The target is a protein-tyrosine-phosphatase from Sauria.

Target sequence: KSTGEKEENVKKNRYKDILPFDHSRVKLTLKTPPQDSDYINANFIKGVHGPKAYVATQGPLANTVIDFWRMIWEYNVAVSTYLKPKTGCFLIS

Starting binder: EELYVYQAEILEREKLKEDKDRITYRLKLRFRDEKGEKEVIVEVTVYKKYALKSVDIDGYIIGVLWDPKKQRIKRAGALPKEWLLLNQ

Predicted complex (target, then binder):
Amino acid sequence: KSTGEKEENVKKNRYKDILPFDHSRVKLTLKTPPQDSDYINANFIKGVHGPKAYVATQGPLANTVIDFWRMIWEYNVAVSTYLKPKTGCFLIS
Amino acid sequence: EELYVYQAEILEREKLKEDKDRITYRLKLRFRDEKGEKEVIVEVTVYKKYALKSVDIDGYIIGVLWDPKKQRIKRAGALPKEWLLLNQ
């Protein structure tokens, strides 16, 4: 089973069948009491400047907004493009 | 160095400047860490293209990146509340 399908992560997915690929999923390390999970529904996307040029992710949920900020600040994600309706794509600078 | 992410409450707000693309606010924020309540002053910029209905800062969720060793905010950000409802 993929990481997104684990019991503790099910509620972190906006749609149960739209999950990150494990091989390229974004992993979180910034701390946020009481959360210490590394999971967010997001994948790195390669571009012309390297393997981590963009992040594709769902719109944040009320229970994942902190994790969204963890990702933004940890990986210096610039909110330059938001792709509707089911995914966002953000530039890493 | 250990940095912590918190969601913060807006206690006071003041618009500092606005151009065609963005608005910059000075905010007095409150959040709680393990040692108790903190109040901080930050500047936050909201971008009009990401605001689906309103650029009023009360329509945003505020996050802070806190350095407990230096007792200061490293970063602050604002996320429109409407983003939580996307693709529902």
């Amino acid at each position: 089973k993929s990481t997104g399908e684990k019991e503790e992560n099910v509620k972190k997915n906006r749609y149960k069948d739209i999950l990150p690929f494990d091989h390229s999923r974004v992993k979180l390390t910034l701390k946020t009491p009481p959360q210490d999970s590394d999971y967010i529904n997001a994948n790195f996307i390669k571009g012309v400047h390297g393997p981590k040029a963009y992040v594709a992710t769902q719109g944040p949920l009320a229970n994942t907004v902190i994790d969204f900020w963890r990702m933004i600040w940890e990986y210096n994600v610039a909110v330059s493009t938001y792709l509707k309706p089911k995914t966002g794509c953000f530039l890493i600078s | 160095e250990e940095l912590y992410v918190y969601q913060a409450e807006i206690l006071e707000r003041e618009k500092l400047k606005e151009d065609k693309d963005r608005i910059t606010y000075r905010l007095k924020l409150r959040f709680r860490d393990e040692k108790g309540e903190k109040e901080v002053i930050v500047e936050v910029t909201v971008y009009k293209k990401y605001a689906l209905k309103s650029v009023d800062i009360d329509g945003y969720i505020i996050g802070v990146l806190w350095d407990p060793k230096k007792q200061r905010i490293k970063r602050a950000g604002a996320l429109p509340k409407e983003w939580l409802l996307l693709n529902q």

All structures and outcomes below are computed predictions, with no experimental check.

## Step 1: K49->R + Y50->Q

Both mutations lie in a binder loop, where K49 grazes target S80 and Y50 rests on target V79 while hydrogen bonding to the S80 backbone. Computed binding goes up, and the variant becomes the current lead. R49 now bonds to the backbone of S80, and Q50 to that of V79. Exposed backbone probably suits these flexible polar side chains, though their contributions cannot be separated.

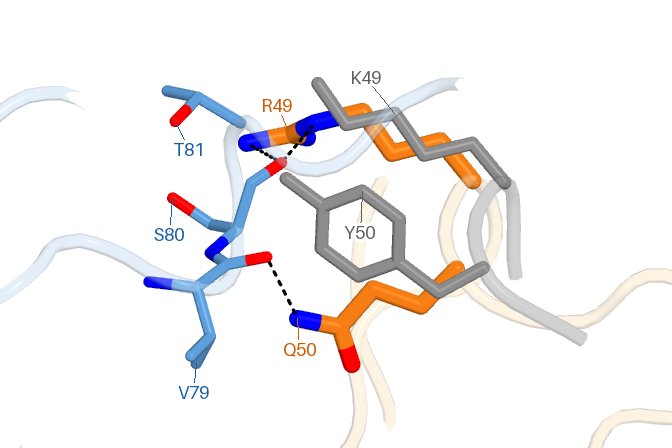
K49->R and Y50->Q near target V79, S80 and T81, with old side chains gray, new ones orange and target residues blue. Here and below, any dashes link polar atoms that lie close in one sampled model; only those that persist from model to model count as bonds in the text.

## Step 2: R49->I + I62->M + L79->Y

Binder R49 bonds to the target's S80 backbone, I62 brushes W69, and L79, on strand 5, sits against P60, F68 and W69. Computed binding goes down sharply. I49 cannot make the side-chain hydrogen bond, and M62 remains peripheral. Y79 trades F68 for V65, and binder W83 also loses F68. The missing bond and the bulkier ring could both contribute.

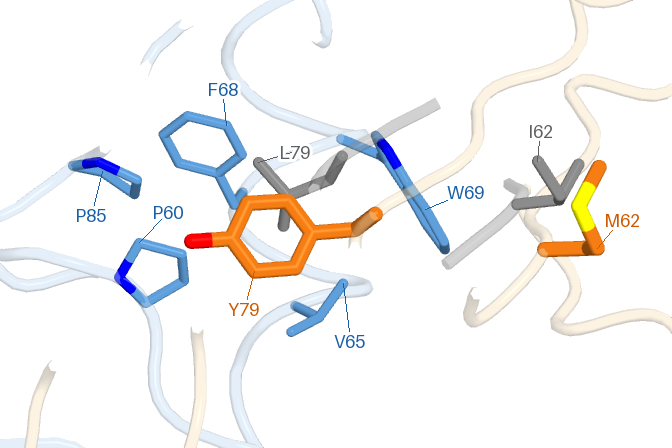
L79->Y and I62->M with target P60, V65, F68, W69 and P85.

## Step 3: E82->D + N87->D

Binder E82, in the helix, has no lasting target contact, while N87, in the tail, skims target Y15 and P85. Computed binding stays about level, so neither mutation is kept. D82 remains unengaged. D87 forms a salt bridge with R14 and a hydrogen bond with Y15, perhaps gaining little because exposed polar groups are already well served by water.

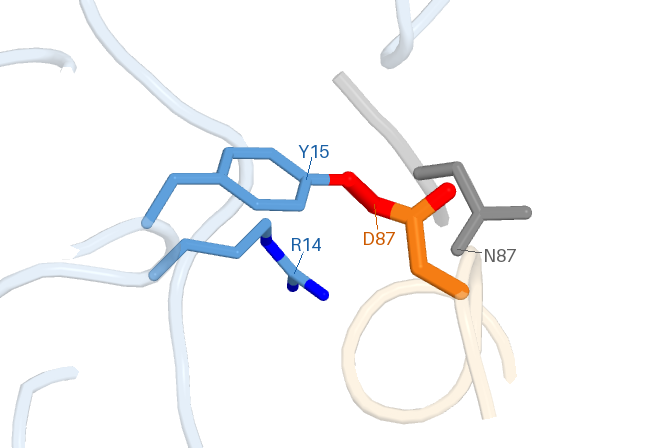
N87->D beside target R14 and Y15.

## Step 4: G77->V + W83->G

On binder strand 5, G77 lightly touches target W69 and W73, and in the helix W83 lies against F68 and Y82. The pair sends computed binding far down, with no reliable placement of the binder. Valine may crowd the target tryptophans, while glycine removes a large aromatic surface and may loosen the helix.

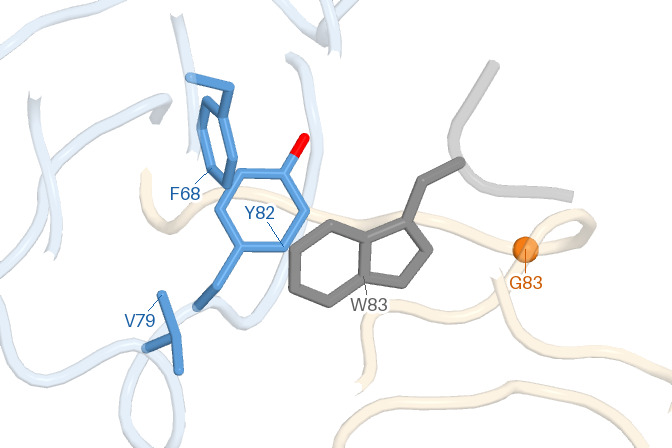
W83->G near target F68, V79 and Y82, with the variant overlaid on the earlier pose.

## Step 5: Y4->F + L65->S

Binder Y4, on strand 1, contacts target K31 and P33, and L65, on strand 4, spans L30 and W73. Here computed binding goes down. F4 keeps both partners, but S65 reaches only W73. A small polar side chain on this hydrophobic patch is the likelier cause, although the lost tyrosine hydroxyl may also matter.

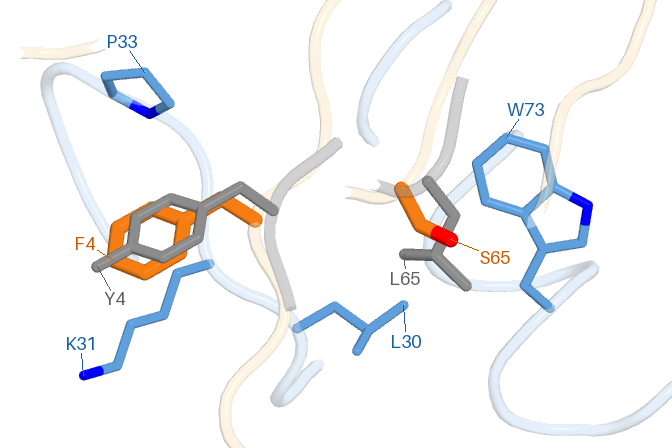
Y4->F and L65->S with target L30, K31, P33 and W73.

## Step 6: V5->R + N87->L

Binder V5 nestles among target L30, I66, R70 and W73, and its backbone hydrogen bonds to K31 and T32. Binder N87 only skims Y15 and P85. Computed binding goes down steeply, and the complex has no dependable arrangement. Suspicion falls mainly on arginine, which would put a long, positive side chain into a largely hydrophobic pocket beside R70.

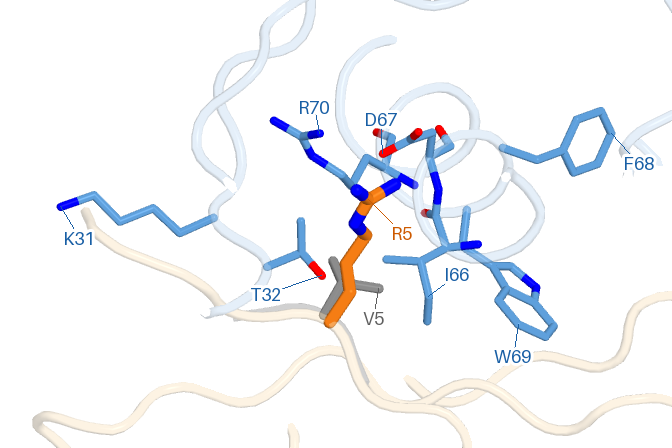
V5->R near target K31, T32, I66, W69 and R70, with the variant overlaid on the earlier pose.

## Step 7: E82->D + L86->Q + N87->D

Binder E82 is clear of the target, L86 makes a backbone hydrogen bond to target R14, and N87 brushes Y15 and P85. Computed binding hardly moves, and the current lead stands. Q86 only grazes R14 and L61, and D87 grazes K86 without the salt bridge of step 3. Binder W83 gains P85 and L84 gains V65. The tail seems able to rearrange at little net cost.

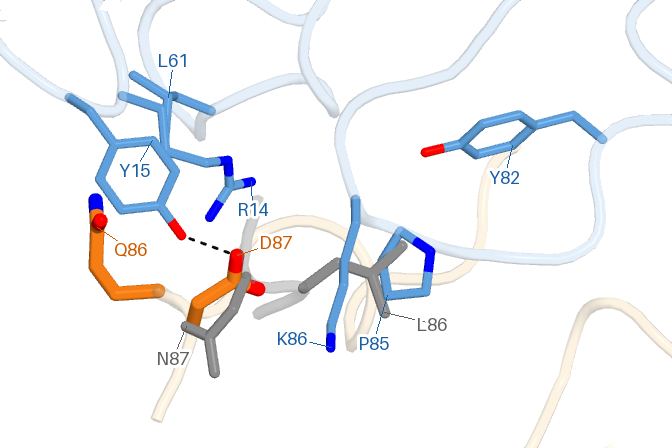
L86->Q and N87->D with target R14, Y15, L61, P85 and K86.

## Step 8: V64->Y + G77->I + L86->D

Binder V64 barely reaches target W73, G77 lies close to W69 and W73, and L86 bonds through its backbone to R14. A large drop in computed binding follows, and the binder's position becomes uncertain. As in step 4, a branched side chain replaces G77, suggesting little room there. The added bulk at 64 or charge at 86 could also be responsible.

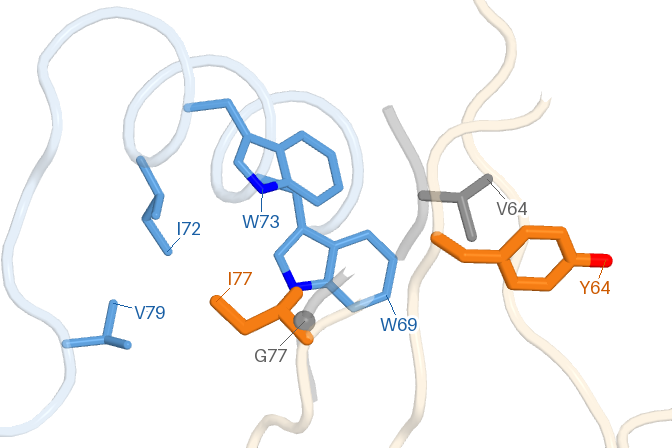
G77->I and V64->Y with target W69, I72, W73 and V79.

## Step 9: Y47->S + L65->V + L79->V

Binder Y47, on strand 3, leans on target S80, while L65 covers L30 and W73, and L79 covers P60, F68 and W69. Computed binding goes down heavily, leaving no trustworthy docked structure. Shortening three contacting side chains at once probably removes too much complementary surface.

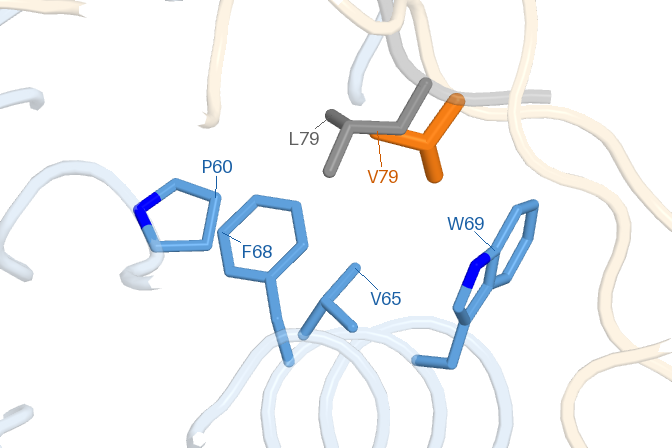
L79->V with target P60, V65, F68 and W69.

## Step 10: A51->S + G63->T + N87->D

Binder A51 sits in a loop clear of the target, G63 on strand 4 just reaches target W69 and W73, and N87 skims Y15 and P85. With these mutations computed binding goes up, and all three enter the current lead.

T63 fits against I66, W69 and W73, whereas S51 stays unengaged and D87 only brushes R14 and Y15. Binder Q7 gains I66, W83 gains P85 and L84 gains V65, while I61 loses W69 and L79 loses F68 and W69. Threonine is the likeliest contributor, since it suits a strand and fills space that glycine leaves empty. Earlier variants carrying D87 brought no net gain.

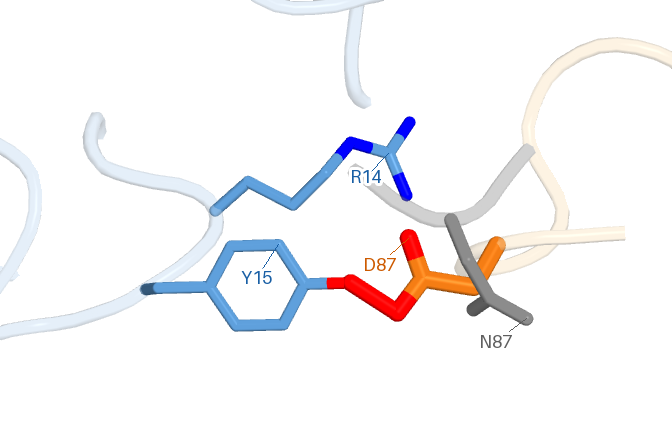
N87->D near target R14 and Y15.

## Step 11: V64->I + E82->D

Binder V64 has marginal contact with target W73, and E82 has no persistent partner. Computed binding is essentially unchanged, so both mutations are dropped. I64 remains marginal and D82 unengaged, though binder W83 picks up P60. Conservative swaps at these peripheral positions appear to matter little.

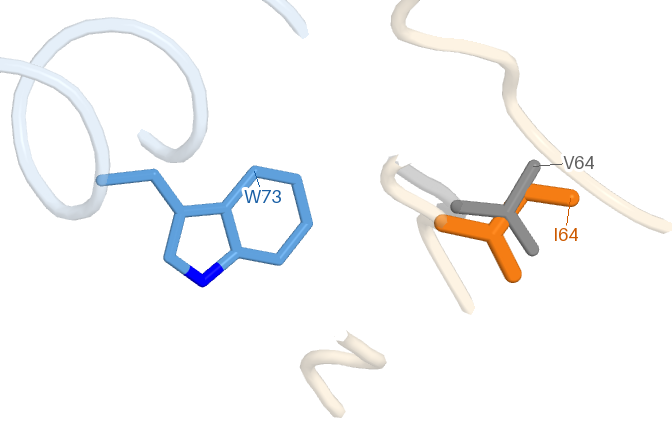
V64->I next to target W73.

## Step 12: Q7->M + L79->V

Binder Q7, on strand 1, rests against target I66, and L79 now contacts P60 and V65. Computed binding goes down by a wide margin. M7 keeps I66 and adds V65, while V79 exchanges its partners for F68 and W69. Valine, also tried in step 9, may be too short to reach P60, but methionine cannot be cleared.

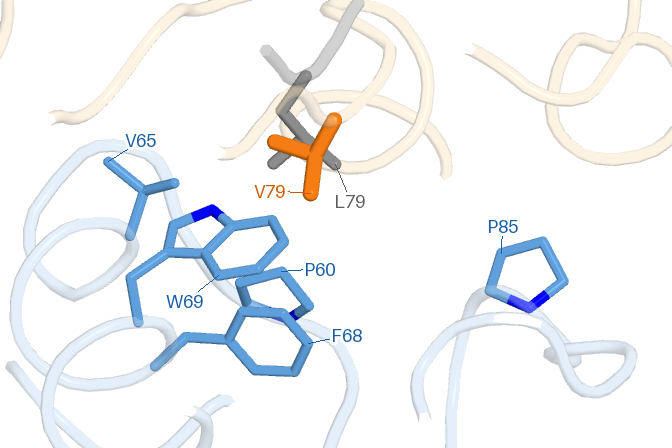
L79->V with target P60, V65, F68, W69 and P85.

## Step 13: Y6->F + P68->A + A76->L

Binder Y6 lies on target P33, P68 sits in a loop without regular contact, and A76 on strand 5 grazes W73. Computed binding goes up, making this the current lead. The mutated positions keep the same contacts. Elsewhere, binder L79 regains W69, P80 gains T81 and W83 gains P60, while L84 loses V65. The binder may sit slightly differently, but the contacts do not identify which mutation helps.

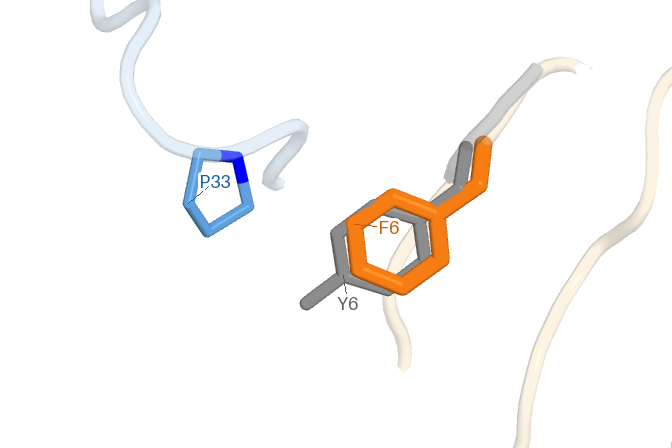
Y6->F against target P33.

## Step 14: L52->I + T63->G + W83->G

Binder loop residue L52 has no regular partner, T63 contacts target I66, W69 and W73, and W83 spreads across P60, V79, T81, K84 and P85. The result is a steep fall in computed binding. I52 stays unengaged, G63 only skims the tryptophans, and G83 just reaches L83. Binder L79 loses P60 and V65 and L84 loses A62, though L79 gains F68 and I61 gains W69. The two glycines probably leave gaps that this rearrangement cannot fill.

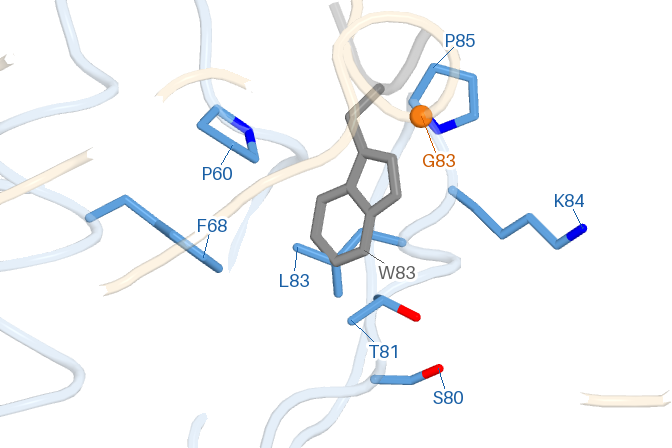
W83->G with target P60, T81, L83, K84 and P85.

## Step 15: F6->L + Q7->V

On binder strand 1, F6 covers target P33 and Q7 meets I66. Computed binding goes down. Both replacements keep those partners, but binder T63 loses I66 and L79 loses W69, while R49 shifts from Y82 to T81 and L84 gains V65. An aromatic ring may suit proline better than leucine does, or the shorter residue at 7 may disturb the neighboring fit.

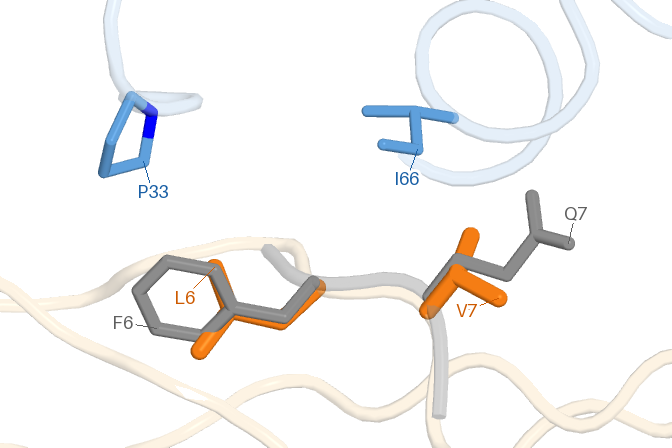
F6->L and Q7->V with target P33 and I66.

## Step 16: T63->A + W83->G

Binder T63 touches target I66, W69 and W73, and W83 covers P60, V79, T81, K84 and P85. Computed binding goes down, though less than in step 14. A63 holds both tryptophans but loses I66, and G83 merely grazes K84. Binder R49 loses Y82 and P80 loses T81, while L79 gains F68. Alanine's methyl group may explain the milder loss, but this variant also retains L52.

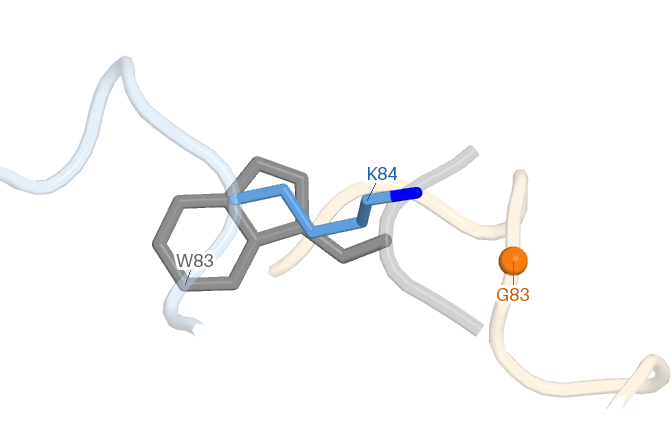
W83->G near target K84, with the earlier binder overlaid on the new pose.

## The design and the target

The best design comes from step 13 and carries Y6->F + K49->R + Y50->Q + A51->S + G63->T + P68->A + A76->L + N87->D. Its computed binding is far above that of the starting binder, and its interface is predicted with confidence.

Final binder: EELYVFQAEILEREKLKEDKDRITYRLKLRFRDEKGEKEVIVEVTVYKRQSLKSVDIDGYIITVLWDAKKQRIKRLGALPKEWLLLDQ

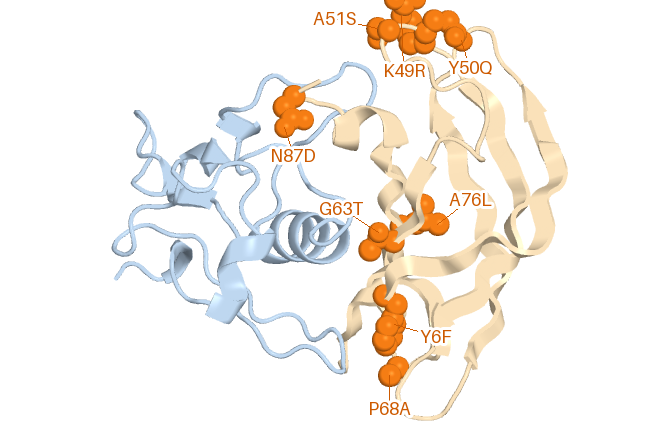
The whole final complex, with the target pale blue, the binder pale orange and side chains that differ from the start as orange spheres.

The predictions favor close, mostly hydrophobic coverage of the target's V65, I66, W69 and W73 and the neighboring loops. Because mutations came in groups, each preference is an inference. On binder strand 1, they favor a compact valine at 5 with its backbone paired to target K31, aromatic rings at 4 and 6 around P33, and glutamine at 7 against I66. In the middle of the sheet, they favor threonine at 63, leucine at 65 across L30 and W73, and leucine at 79 reaching P60.

In the binder helix, tryptophan at 83 covers target P60 and the stretch from V79 to P85, while L84, never varied, covers P60 to A62. Polar side chains suit binder 49 and 50, although R49 ends up against target Y82. Aspartate at 87 can pair with target R14, with no clear predicted benefit, and conservative changes at 64 and 82 appear neutral.

The predictions argue against a positive charge at binder 5, branched side chains at 77, tyrosine or valine at 79, and smaller residues at 63, 65 or 83.